Side-chain recognition in a minibinder against 5-carboxymethyl-2-hydroxymuconate isomerase

The target is 5-carboxymethyl-2-hydroxymuconate isomerase from unclassified Armatimonadota.

Target sequence: MPHIHLETTADLPENANIPDILEALVHQLSQYETVNSASVKAYHSLRSNWVMGEGAPAGIAHCTVMILAGRPLELRKKISQEMYAVLKSHFEMSREQNEVSLTLELREMDPETYQK

Starting binder sequence: GGVLDSEEGEEFIEMLLEELSNNPNLSMSTVLRKIVKKVSDEAIEKYFEKHPDEELAQRLKRAFESYKEMMRRRRLRKLLKRLGIKGRRRRRQQ

Here is the predicted structure of the unmutated complex.
């Protein structure tokens, strides 16, 4: 049931390697004891139209990790931090050039409204 | 100074692509960064000419082309910022 959604703007060289990035994110999320690897899904959206605020880097890479609610905050912090470390390693070129706003958010899904 | 010659550059690229194939902790983004720091654009492009149908080389080529375009846009943005400071005078003249 976990979902991983990676969104990137079209200007990033890392777009040439999206499948490997998704695989790395799936692999990392699958390592946690409370996550069934067979239920992890990852997908990518390319953003061809975008605008940044003044002073921001030109491009965007944003990852949303969605897991069912019920884990304590400290575990959710650990997951978000470790998933972000994986994401960072896959955007090193754009990050070094300050050409990407790179972010990750872990969000909880409500078990009473998530259908599977 | 510090830039590998064409033959050394080819060997360096092949070594990194081999490592990329075998090391799950290495990414194409990191490989591209290492290559552009040590190998000239001309030598990198020559490598692609020698390896036109290899899957990893093809992915690296796409990443490299996108990187060059990113750097071109970055340089243009910096130029326009400098001209914007000076261009306020030009806009008022218009």
């Amino acid at each position: 049931m976990p979902h991983i959604h990676l969104e990137t703007t079209a200007d990033l060289p890392e777009n040439a390697n999206i499948p490997d990035i998704l695989e790395a994110l799936v692999h990392q999320l699958s390592q946690y004891e409370t996550v069934n690897s067979a239920s992890v899904k990852a997908y990518h959206s390319l953003r061809s139209n975008w605008v940044m605020g003044e002073g921001a880097p030109a491009g965007i890479a944003h990852c949303t990790v969605m897991i069912l609610a019920g884990r304590p905050l400290e575990l959710r912090k650990k997951i978000s931090q470790e998933m972000y470390a994986v994401l960072k390693s896959h955007f090193e070129m754009s990050r070094e050039q300050n050409e990407v706003s790179l972010t990750l958010e872990l969000r909880e899904m409500d078990p009473e409204t998530y259908q599977k | 100074g510090g830039v590998l010659d064409s033959e050394e550059g080819e060997e360096f690229i092949e070594m990194l692509l081999e490592e990329l194939s075998n090391n799950p902790n290495l990414s194409m983004s990191t490989v591209l960064r290492k290559i552009v720091k040590k190998v000239s654009d001309e030598a990198i492009e020559k490598y692609f000419e020698k390896h036109p149908d290899e899957e990893l080389a093809q992915r690296l080529k796409r990443a490299f082309e996108s990187y060059k375009e990113m750097m071109r846009r970055r340089r243009l943005r910096k130029l326009l910022k400098r001209l914007g400071i000076k261009g306020r005078r030009r806009r008022r003249q218009q």

All structures and effects on binding are a model's predictions, presumably reasonable but not measured.

1. The first variant carries the binder mutations Thr30→Lys, Arg33→Asn and Lys37→Arg, all in helix 2. Thr30 hydrogen-bonds to target Glu92, Arg33 forms salt bridges with target Glu92 and Glu96, and Lys37 also pairs with Glu96. With these mutations, the binder likely ranks alongside the starting sequence, which remains the working design. Lys30 and Asn33 still touch Glu92 and Arg37 keeps the bridge to Glu96, so the Arg33 salt bridges appear dispensable.

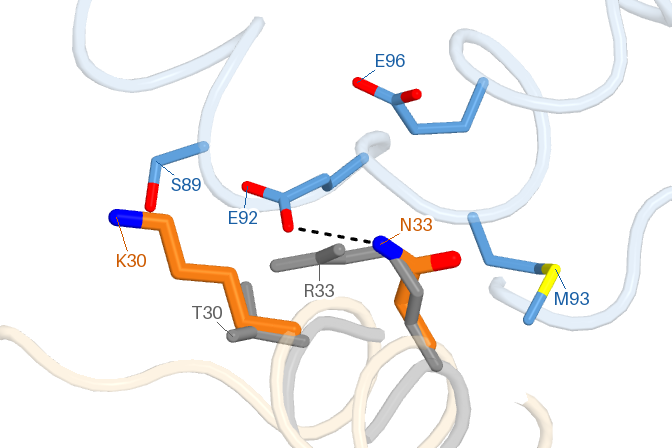
Arg33→Asn and Thr30→Lys beside target Ser89, Glu92, Met93 and Glu96, with old side chains gray, new ones orange and target residues blue. The close-ups each come from a single predicted structure, whose polar contacts are dashed; a bond that most other predictions lack is treated as absent in the text.

2. Ser27→Thr and Thr30→Gln alter the start of helix 2, where loop residue Ser27 hydrogen-bonds to the backbone of target Ser89 and rests on target His90, and Thr30 engages target Glu92. In this variant, predicted recognition of the target improves, and it becomes the working design. Both hydrogen bonds survive, and Thr27 adds packing against Ser89. Its extra methyl group may help, although Gln30 could also contribute.

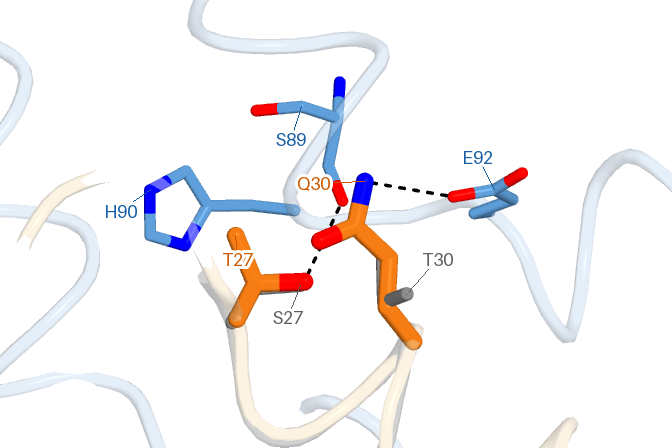
Ser27→Thr and Thr30→Gln with target Ser89, His90 and Glu92.

3. Arg59→Ile in helix 4 accompanies Gln93→Ser in the binder's tail. Arg59 hydrogen-bonds to target Asn17 and pairs with target Asp20, while Gln93 lies against target Ala10 and Ser48. The mutations are predicted to weaken binding greatly. The model cannot place this variant reliably, but isoleucine can supply neither polar interaction, which is a plausible cause.

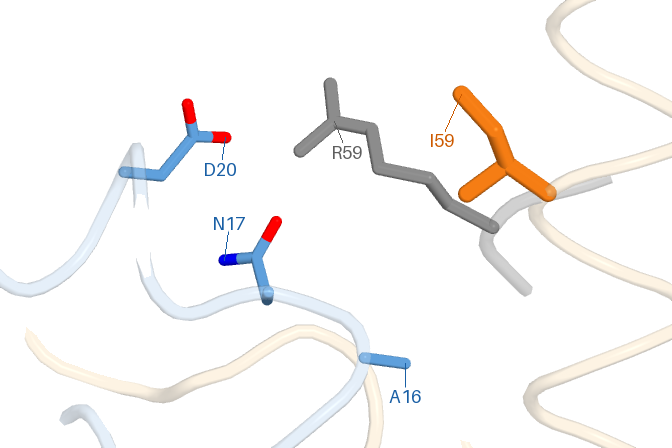
Arg59→Ile laid onto the earlier pose, near target Ala16, Asn17 and Asp20.

4. Met28→Gln and Ser29→Asp in helix 2 join Arg74→Thr in helix 4. Met28 touches target Asn17, Ser29 hydrogen-bonds to target Glu14, and Arg74 links target Gln97 and Glu99. The predicted result is probably a large loss in affinity. Gln28 keeps its contact, but Asp29 brings negative charge close to target Glu14 and Glu92, and Thr74 retains only a hydrogen bond to Glu99. Repulsion and shorter reach may both count.

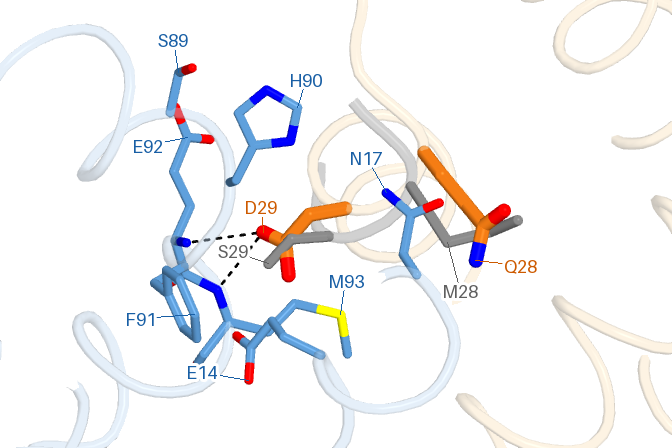
Ser29→Asp and Met28→Gln among target Glu14, Asn17, His90 and Glu92.

5. Ser66→Trp, Met70→Tyr and Arg90→Tyr introduce aromatic rings. In helix 4, Ser66 and Met70 share target Pro13, and Met70 also meets target Gln97 and Glu99; tail residue Arg90 touches target Val51. The variant likely ranks far below the working design. Each ring finds new contacts, yet binder Ser29 loses packing and Arg59 loses its hydrogen bond to target Asn17. The added bulk may shift the binder off its seat.

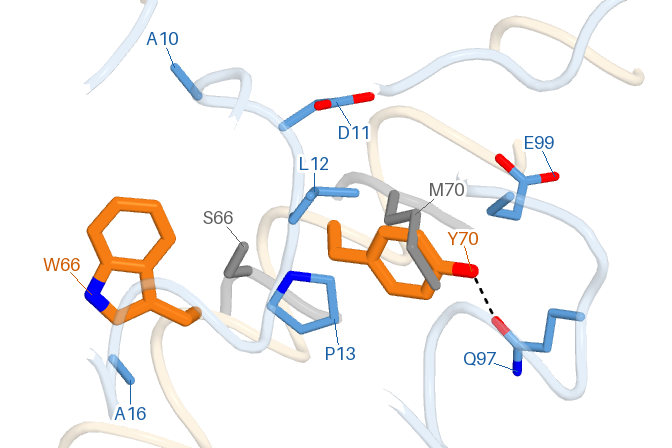
Met70→Tyr and Ser66→Trp with target Pro13, Ala16, Gln97 and Glu99.

6. Arg59→Gly and Tyr67→Leu both fall in helix 4, where Arg59 holds target Asn17 and Asp20 and Tyr67 covers target Pro13 and Met93. Predicted recognition is far poorer than in the working design, and no dependable complex emerges. Glycine removes the charged side chain and may loosen the helix, while leucine offers less surface than tyrosine; their effects cannot be separated.

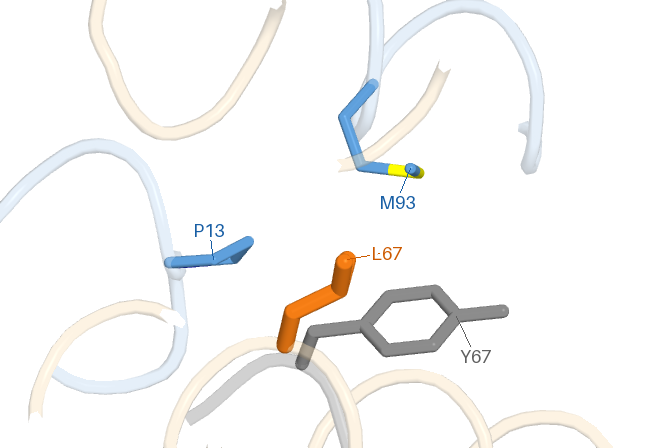
Tyr67→Leu laid onto the earlier pose, beside target Pro13 and Met93.

7. This variant combines Leu32→Glu in helix 2 with Ala63→Val and Arg74→Phe in helix 4. Leu32 sits against target Pro13 and Met93, Ala63 grazes target Pro13 and Ala16, and Arg74 bonds to target Gln97 and Glu99. Binding is predicted to weaken sharply. Glu32 leaves the nonpolar patch for target Asn17, Val63 meets Met93, Phe74 merely leans on Glu99, and binder Ser29 loses target Glu14. A charge at a nonpolar site and a ring at a polar one both look mismatched.

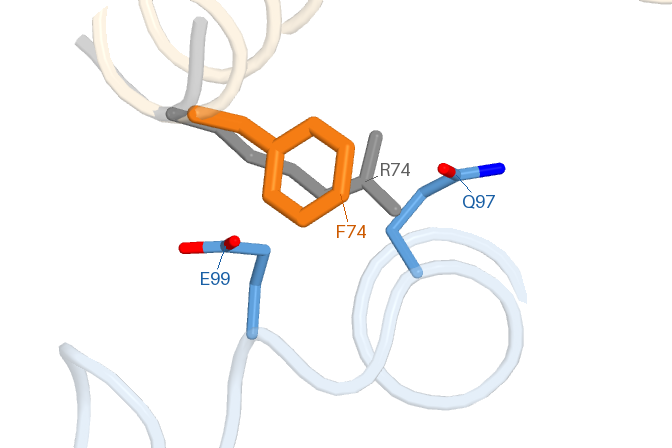
Arg74→Phe with target Gln97 and Glu99.

8. Lys37→Glu, Arg62→Ser and Ala63→Gln change the partner of target Glu96 and two helix 4 residues that skim target Ala16. The model points to a probable loss in affinity. Glu37 has no stable contact, as expected for an acid facing another acid. Gln63 gains a hydrogen bond to target Asn17 while binder Arg59 loses its own, suggesting competition.

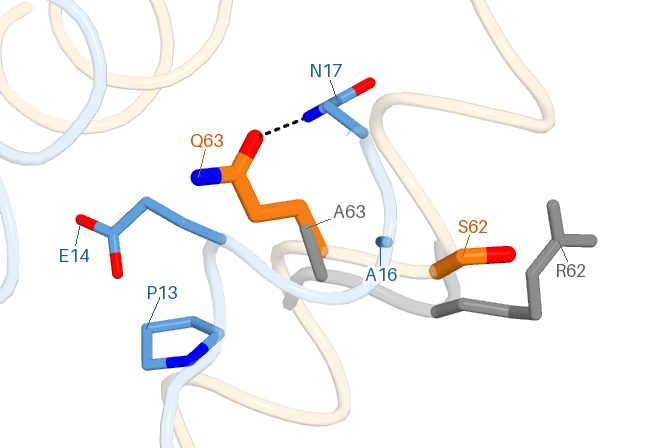
Ala63→Gln and Arg62→Ser near target Pro13, Glu14, Ala16 and Asn17.

9. Gln30→Arg and Gln93→Arg replace glutamines that contact, respectively, target Glu92 and target Ala10 and Ser48. With both mutations, the binder likely ranks alongside the working design, and neither is kept. Arg30 forms a salt bridge with Glu92, while Arg93 finds no lasting partner. Either the effects cancel or both are small.

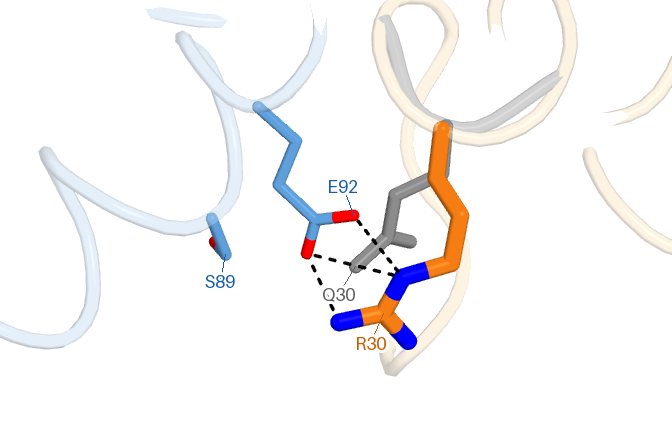
Gln30→Arg with target Ser89 and Glu92.

10. Met28→Gln comes with Arg62→Met and Arg77→Met in helix 4. Met28 touches target Asn17, Arg62 brushes target Ala16, and Arg77 forms a salt bridge with target Glu99. Modelled recognition is poorer than in the working design. Gln28 and Met62 preserve the old contacts, but Met77 disengages. The missing bridge is the most visible explanation, although it is not tested alone.

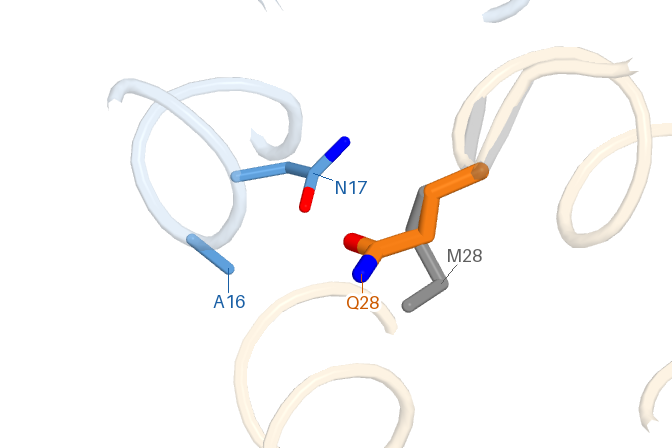
Met28→Gln with target Ala16 and Asn17.

11. Arg33→Val is combined with Arg91→Ser and Gln93→Leu in the tail. Arg33 spans target Glu92, Met93 and Glu96, Arg91 touches target Ala58, and Gln93 meets target Ala10 and Ser48. The mutations leave predicted binding about unchanged, and the working design stays. Val33 still packs against Glu92 and Met93, Ser91 makes a backbone-to-backbone hydrogen bond with target Trp50, and Leu93 trades Ser48 for target Asp11. Gains and losses may balance.

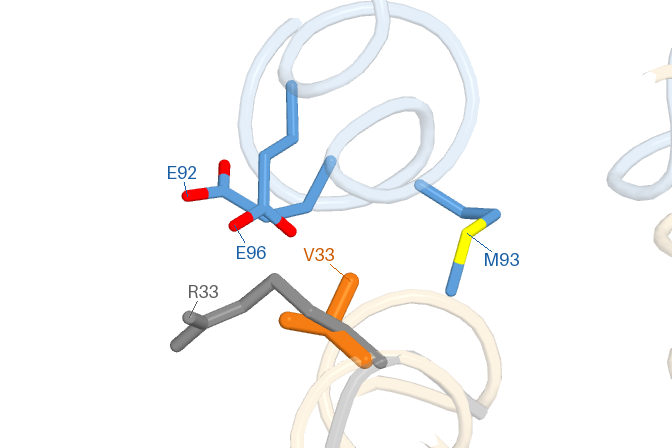
Arg33→Val with target Glu92, Met93 and Glu96.

12. Arg59→Trp and Arg73→Glu replace two helix 4 arginines, the first bonded to target Asn17 and Asp20, the second only just reaching target Asp11. The prediction is a probable steep loss in affinity, with no trustworthy binding arrangement. Tryptophan cannot form the salt bridge to Asp20, and Glu73 may repel Asp11.

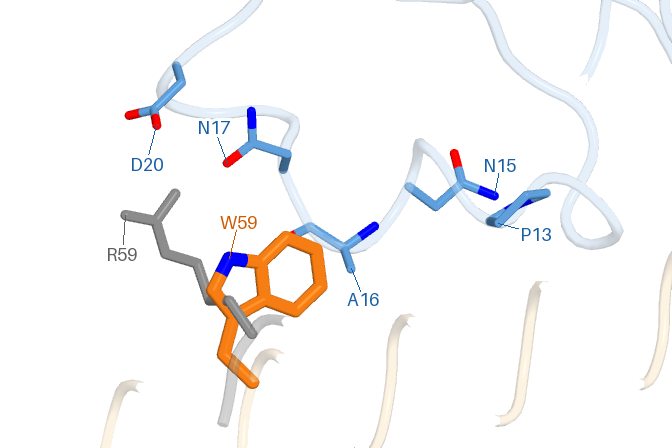
Arg59→Trp laid onto the earlier pose, near target Pro13, Asn17 and Asp20.

13. Arg33→Val and Arg91→Ser now come with Val36→Thr in helix 2. Arg33 bridges target Glu92 and Glu96, Arg91 rests on target Ala58, and Val36 scarcely reaches target Met93. This binder likely ranks above the working design and replaces it. Val33 and Thr36 both pack against Met93, and Ser91 again bonds to the backbone of target Trp50. Comparison with variant 11 suggests that the advantage comes from Thr36, from retaining binder Gln93, or from both.

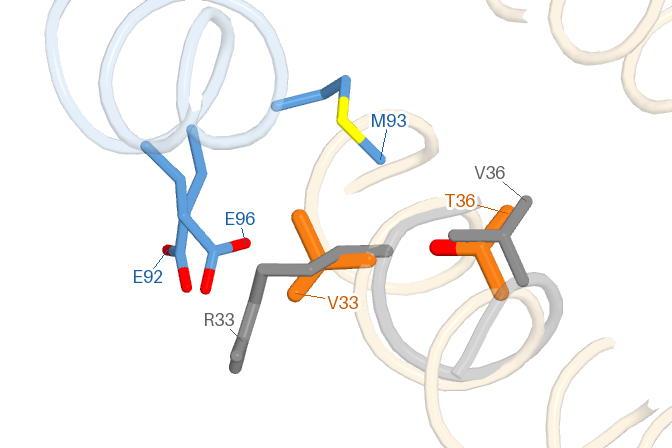
Arg33→Val and Val36→Thr with target Glu92, Met93 and Glu96.

14. The mutations here are Leu4→Met, Arg59→Lys and Arg62→Asp. Loop residue Leu4 has no regular target partner, Arg59 engages target Asn17 and Asp20, and Arg62 skims target Ala16. Predicted recognition is far poorer than in the working design, and the binder's placement is uncertain. Lysine keeps the charge but may fail to serve both partners as arginine's guanidinium group does. Asp62 could also be unwelcome near this acidic surface.

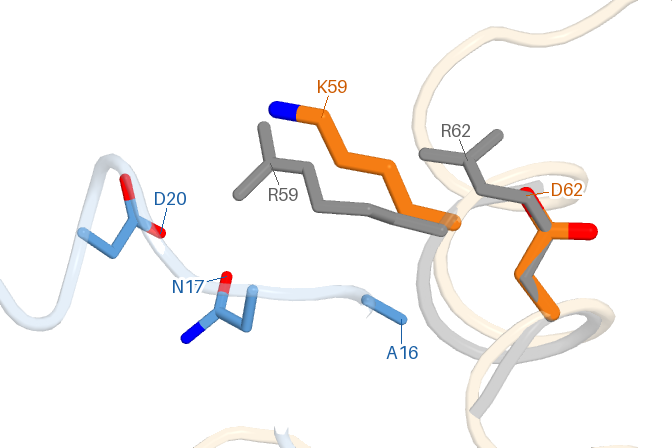
Arg59→Lys and Arg62→Asp laid onto the earlier pose, near target Ala16, Asn17 and Asp20.

15. Ala63→Gly, Arg74→Trp and Arg90→Ala come together. Ala63 lightly touches target Pro13 and Ala16, Arg74 bonds to target Gln97 and Glu99, and Arg90 lies on target Val51. They are predicted to weaken binding. Gly63 changes little at the interface, Ala90 loses contact, and Trp74 keeps only packing against Glu99. As with phenylalanine, the ring probably cannot make up for the lost polar bonds.

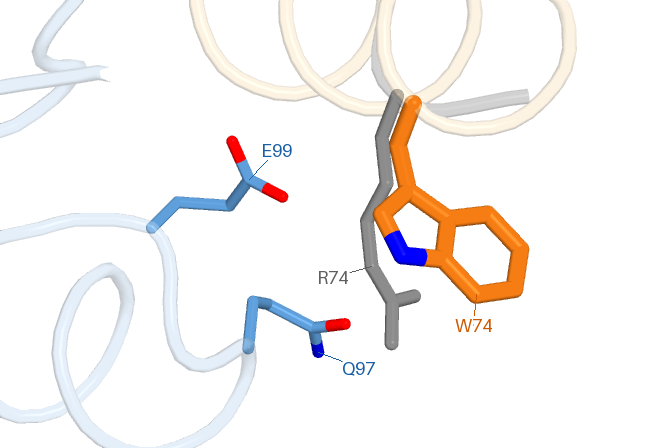
Arg74→Trp with target Gln97 and Glu99.

16. Thr36→Met and Ser91→Trp enlarge the residues that contact target Met93 and Trp50, respectively. The computed outcome is probably a loss in affinity. Met36 has no persistent contact, and Trp91 lies against target Asn49 without the backbone hydrogen bond. Although binder Tyr67 gains a bond to target Gln97, compact side chains seem to fit the mutated sites better.

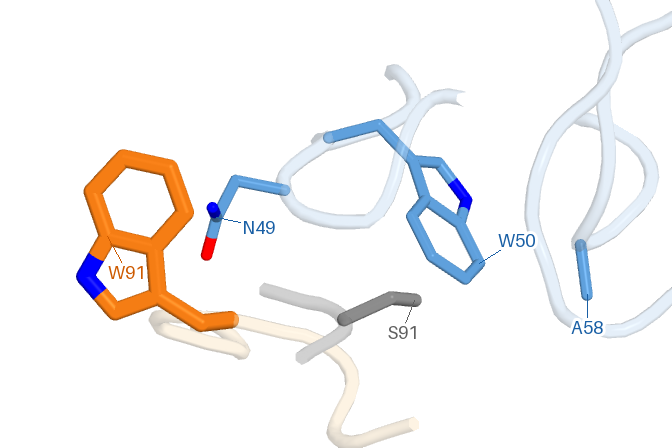
Ser91→Trp with target Asn49, Trp50 and Ala58.

17. Lys50→Glu changes a helix 3 residue with no stable target contact, and Arg74→Lys changes the partner of target Gln97 and Glu99. The binder likely ranks alongside the working design, which is retained. Glu50 stays unengaged, while Lys74 hydrogen-bonds to Gln97 and packs against Glu99 without a salt bridge. Reaching Gln97, which threonine and the aromatics fail to do, may therefore matter more than the bridge.

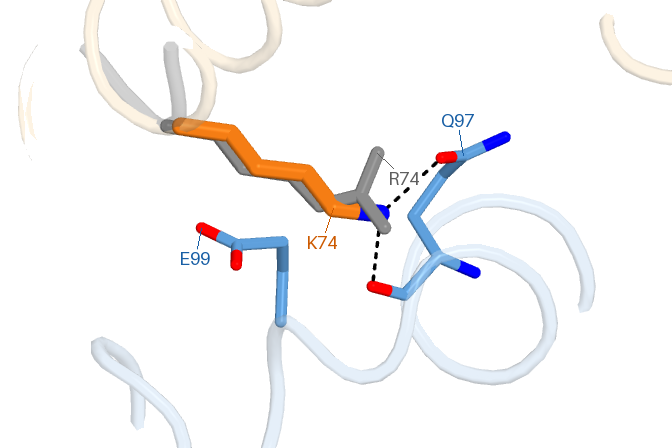
Arg74→Lys with target Gln97 and Glu99.

18. Val33→Arg and Ser91→Arg restore starting residues alongside Ala63→Phe. Val33 contacts target Glu92 and Met93, Ser91 holds target Trp50, and Ala63 grazes target Pro13 and Ala16. Predicted recognition is poorer than in the working design. Arg33 regains its bridge to Glu92, but Arg91 disengages. Phe63 presses against target Pro13, Glu14, Asn17 and Met93 while binder Ser29 loses Glu14, so the ring may displace an existing interaction.

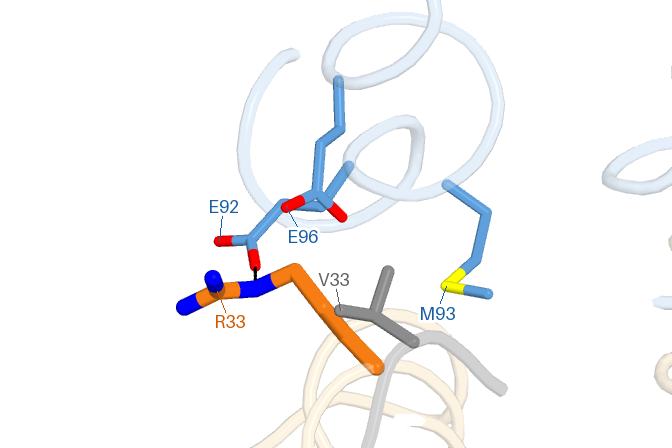
Val33→Arg with target Glu92, Met93 and Glu96.

19. Leu32→Phe, Met70→Ile and Arg74→Leu involve helices 2 and 4. Leu32 and Met70 both cover target Pro13 and Met93, and Met70 and Arg74 both meet target Gln97 and Glu99. The mutations are expected to weaken binding greatly. There is no reliable complex to explain why, but altered nonpolar shapes and the loss of a hydrogen-bond donor at position 74 are plausible causes.

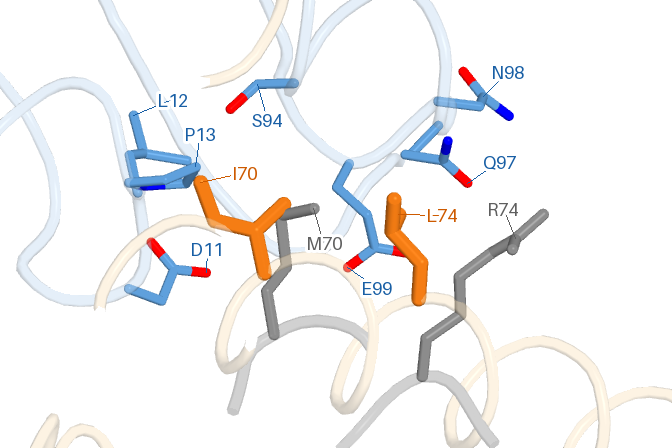
Met70→Ile and Arg74→Leu laid onto the earlier pose, near target Pro13, Gln97 and Glu99.

The best design overall is variant 13, which carries Ser27→Thr, Thr30→Gln, Arg33→Val, Val36→Thr and Arg91→Ser. It is predicted to bind far better than the starting design, and its interface is modelled with confidence.

Final binder sequence: GGVLDSEEGEEFIEMLLEELSNNPNLTMSQVLVKITKKVSDEAIEKYFEKHPDEELAQRLKRAFESYKEMMRRRRLRKLLKRLGIKGRRRSRQQ

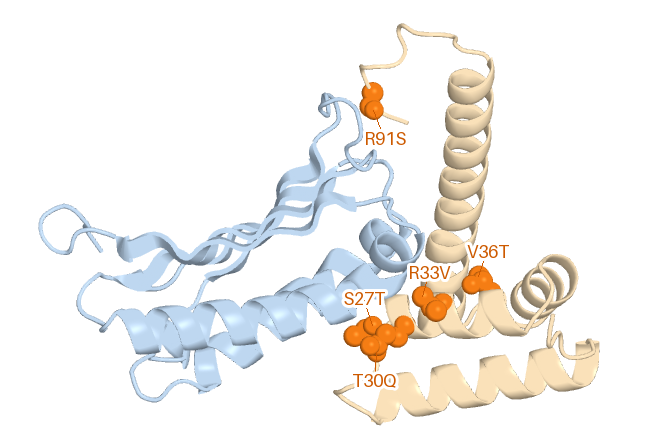
The final complex, with the target pale blue, the binder pale orange and side chains that differ from the start as orange spheres.

The predictions favor a binder that covers the target's nonpolar Pro13 and Met93 and meets the surrounding acids with hydrogen-bond donors and positive charges. Binder Leu32, Val33, Thr36, Tyr67 and Met70 provide the cover. Around them, Ser29 bonds to target Glu14, Gln30 to target Glu92, Lys37 to target Glu96 and Arg77 to target Glu99. Arg59, facing target Asn17 and Asp20, looks especially important, since every variant replacing it fares far worse, though each carries other mutations too. Binder position 74 appears to need a long donor, arginine or lysine, that reaches target Gln97. At the edges, compact Thr27 and Ser91 suit the backbone of target Ser89 and Trp50.

With the caution that all mutations come in groups, the predictions disfavor acids at binder positions 29, 32 and 37, added bulk at 36, 63, 66 and 70, tryptophan at 91, and nonpolar replacements at 59, 74 and 77. They favor modest additions of packing that leave the polar contacts of Ser29, Arg59 and Arg74 in place.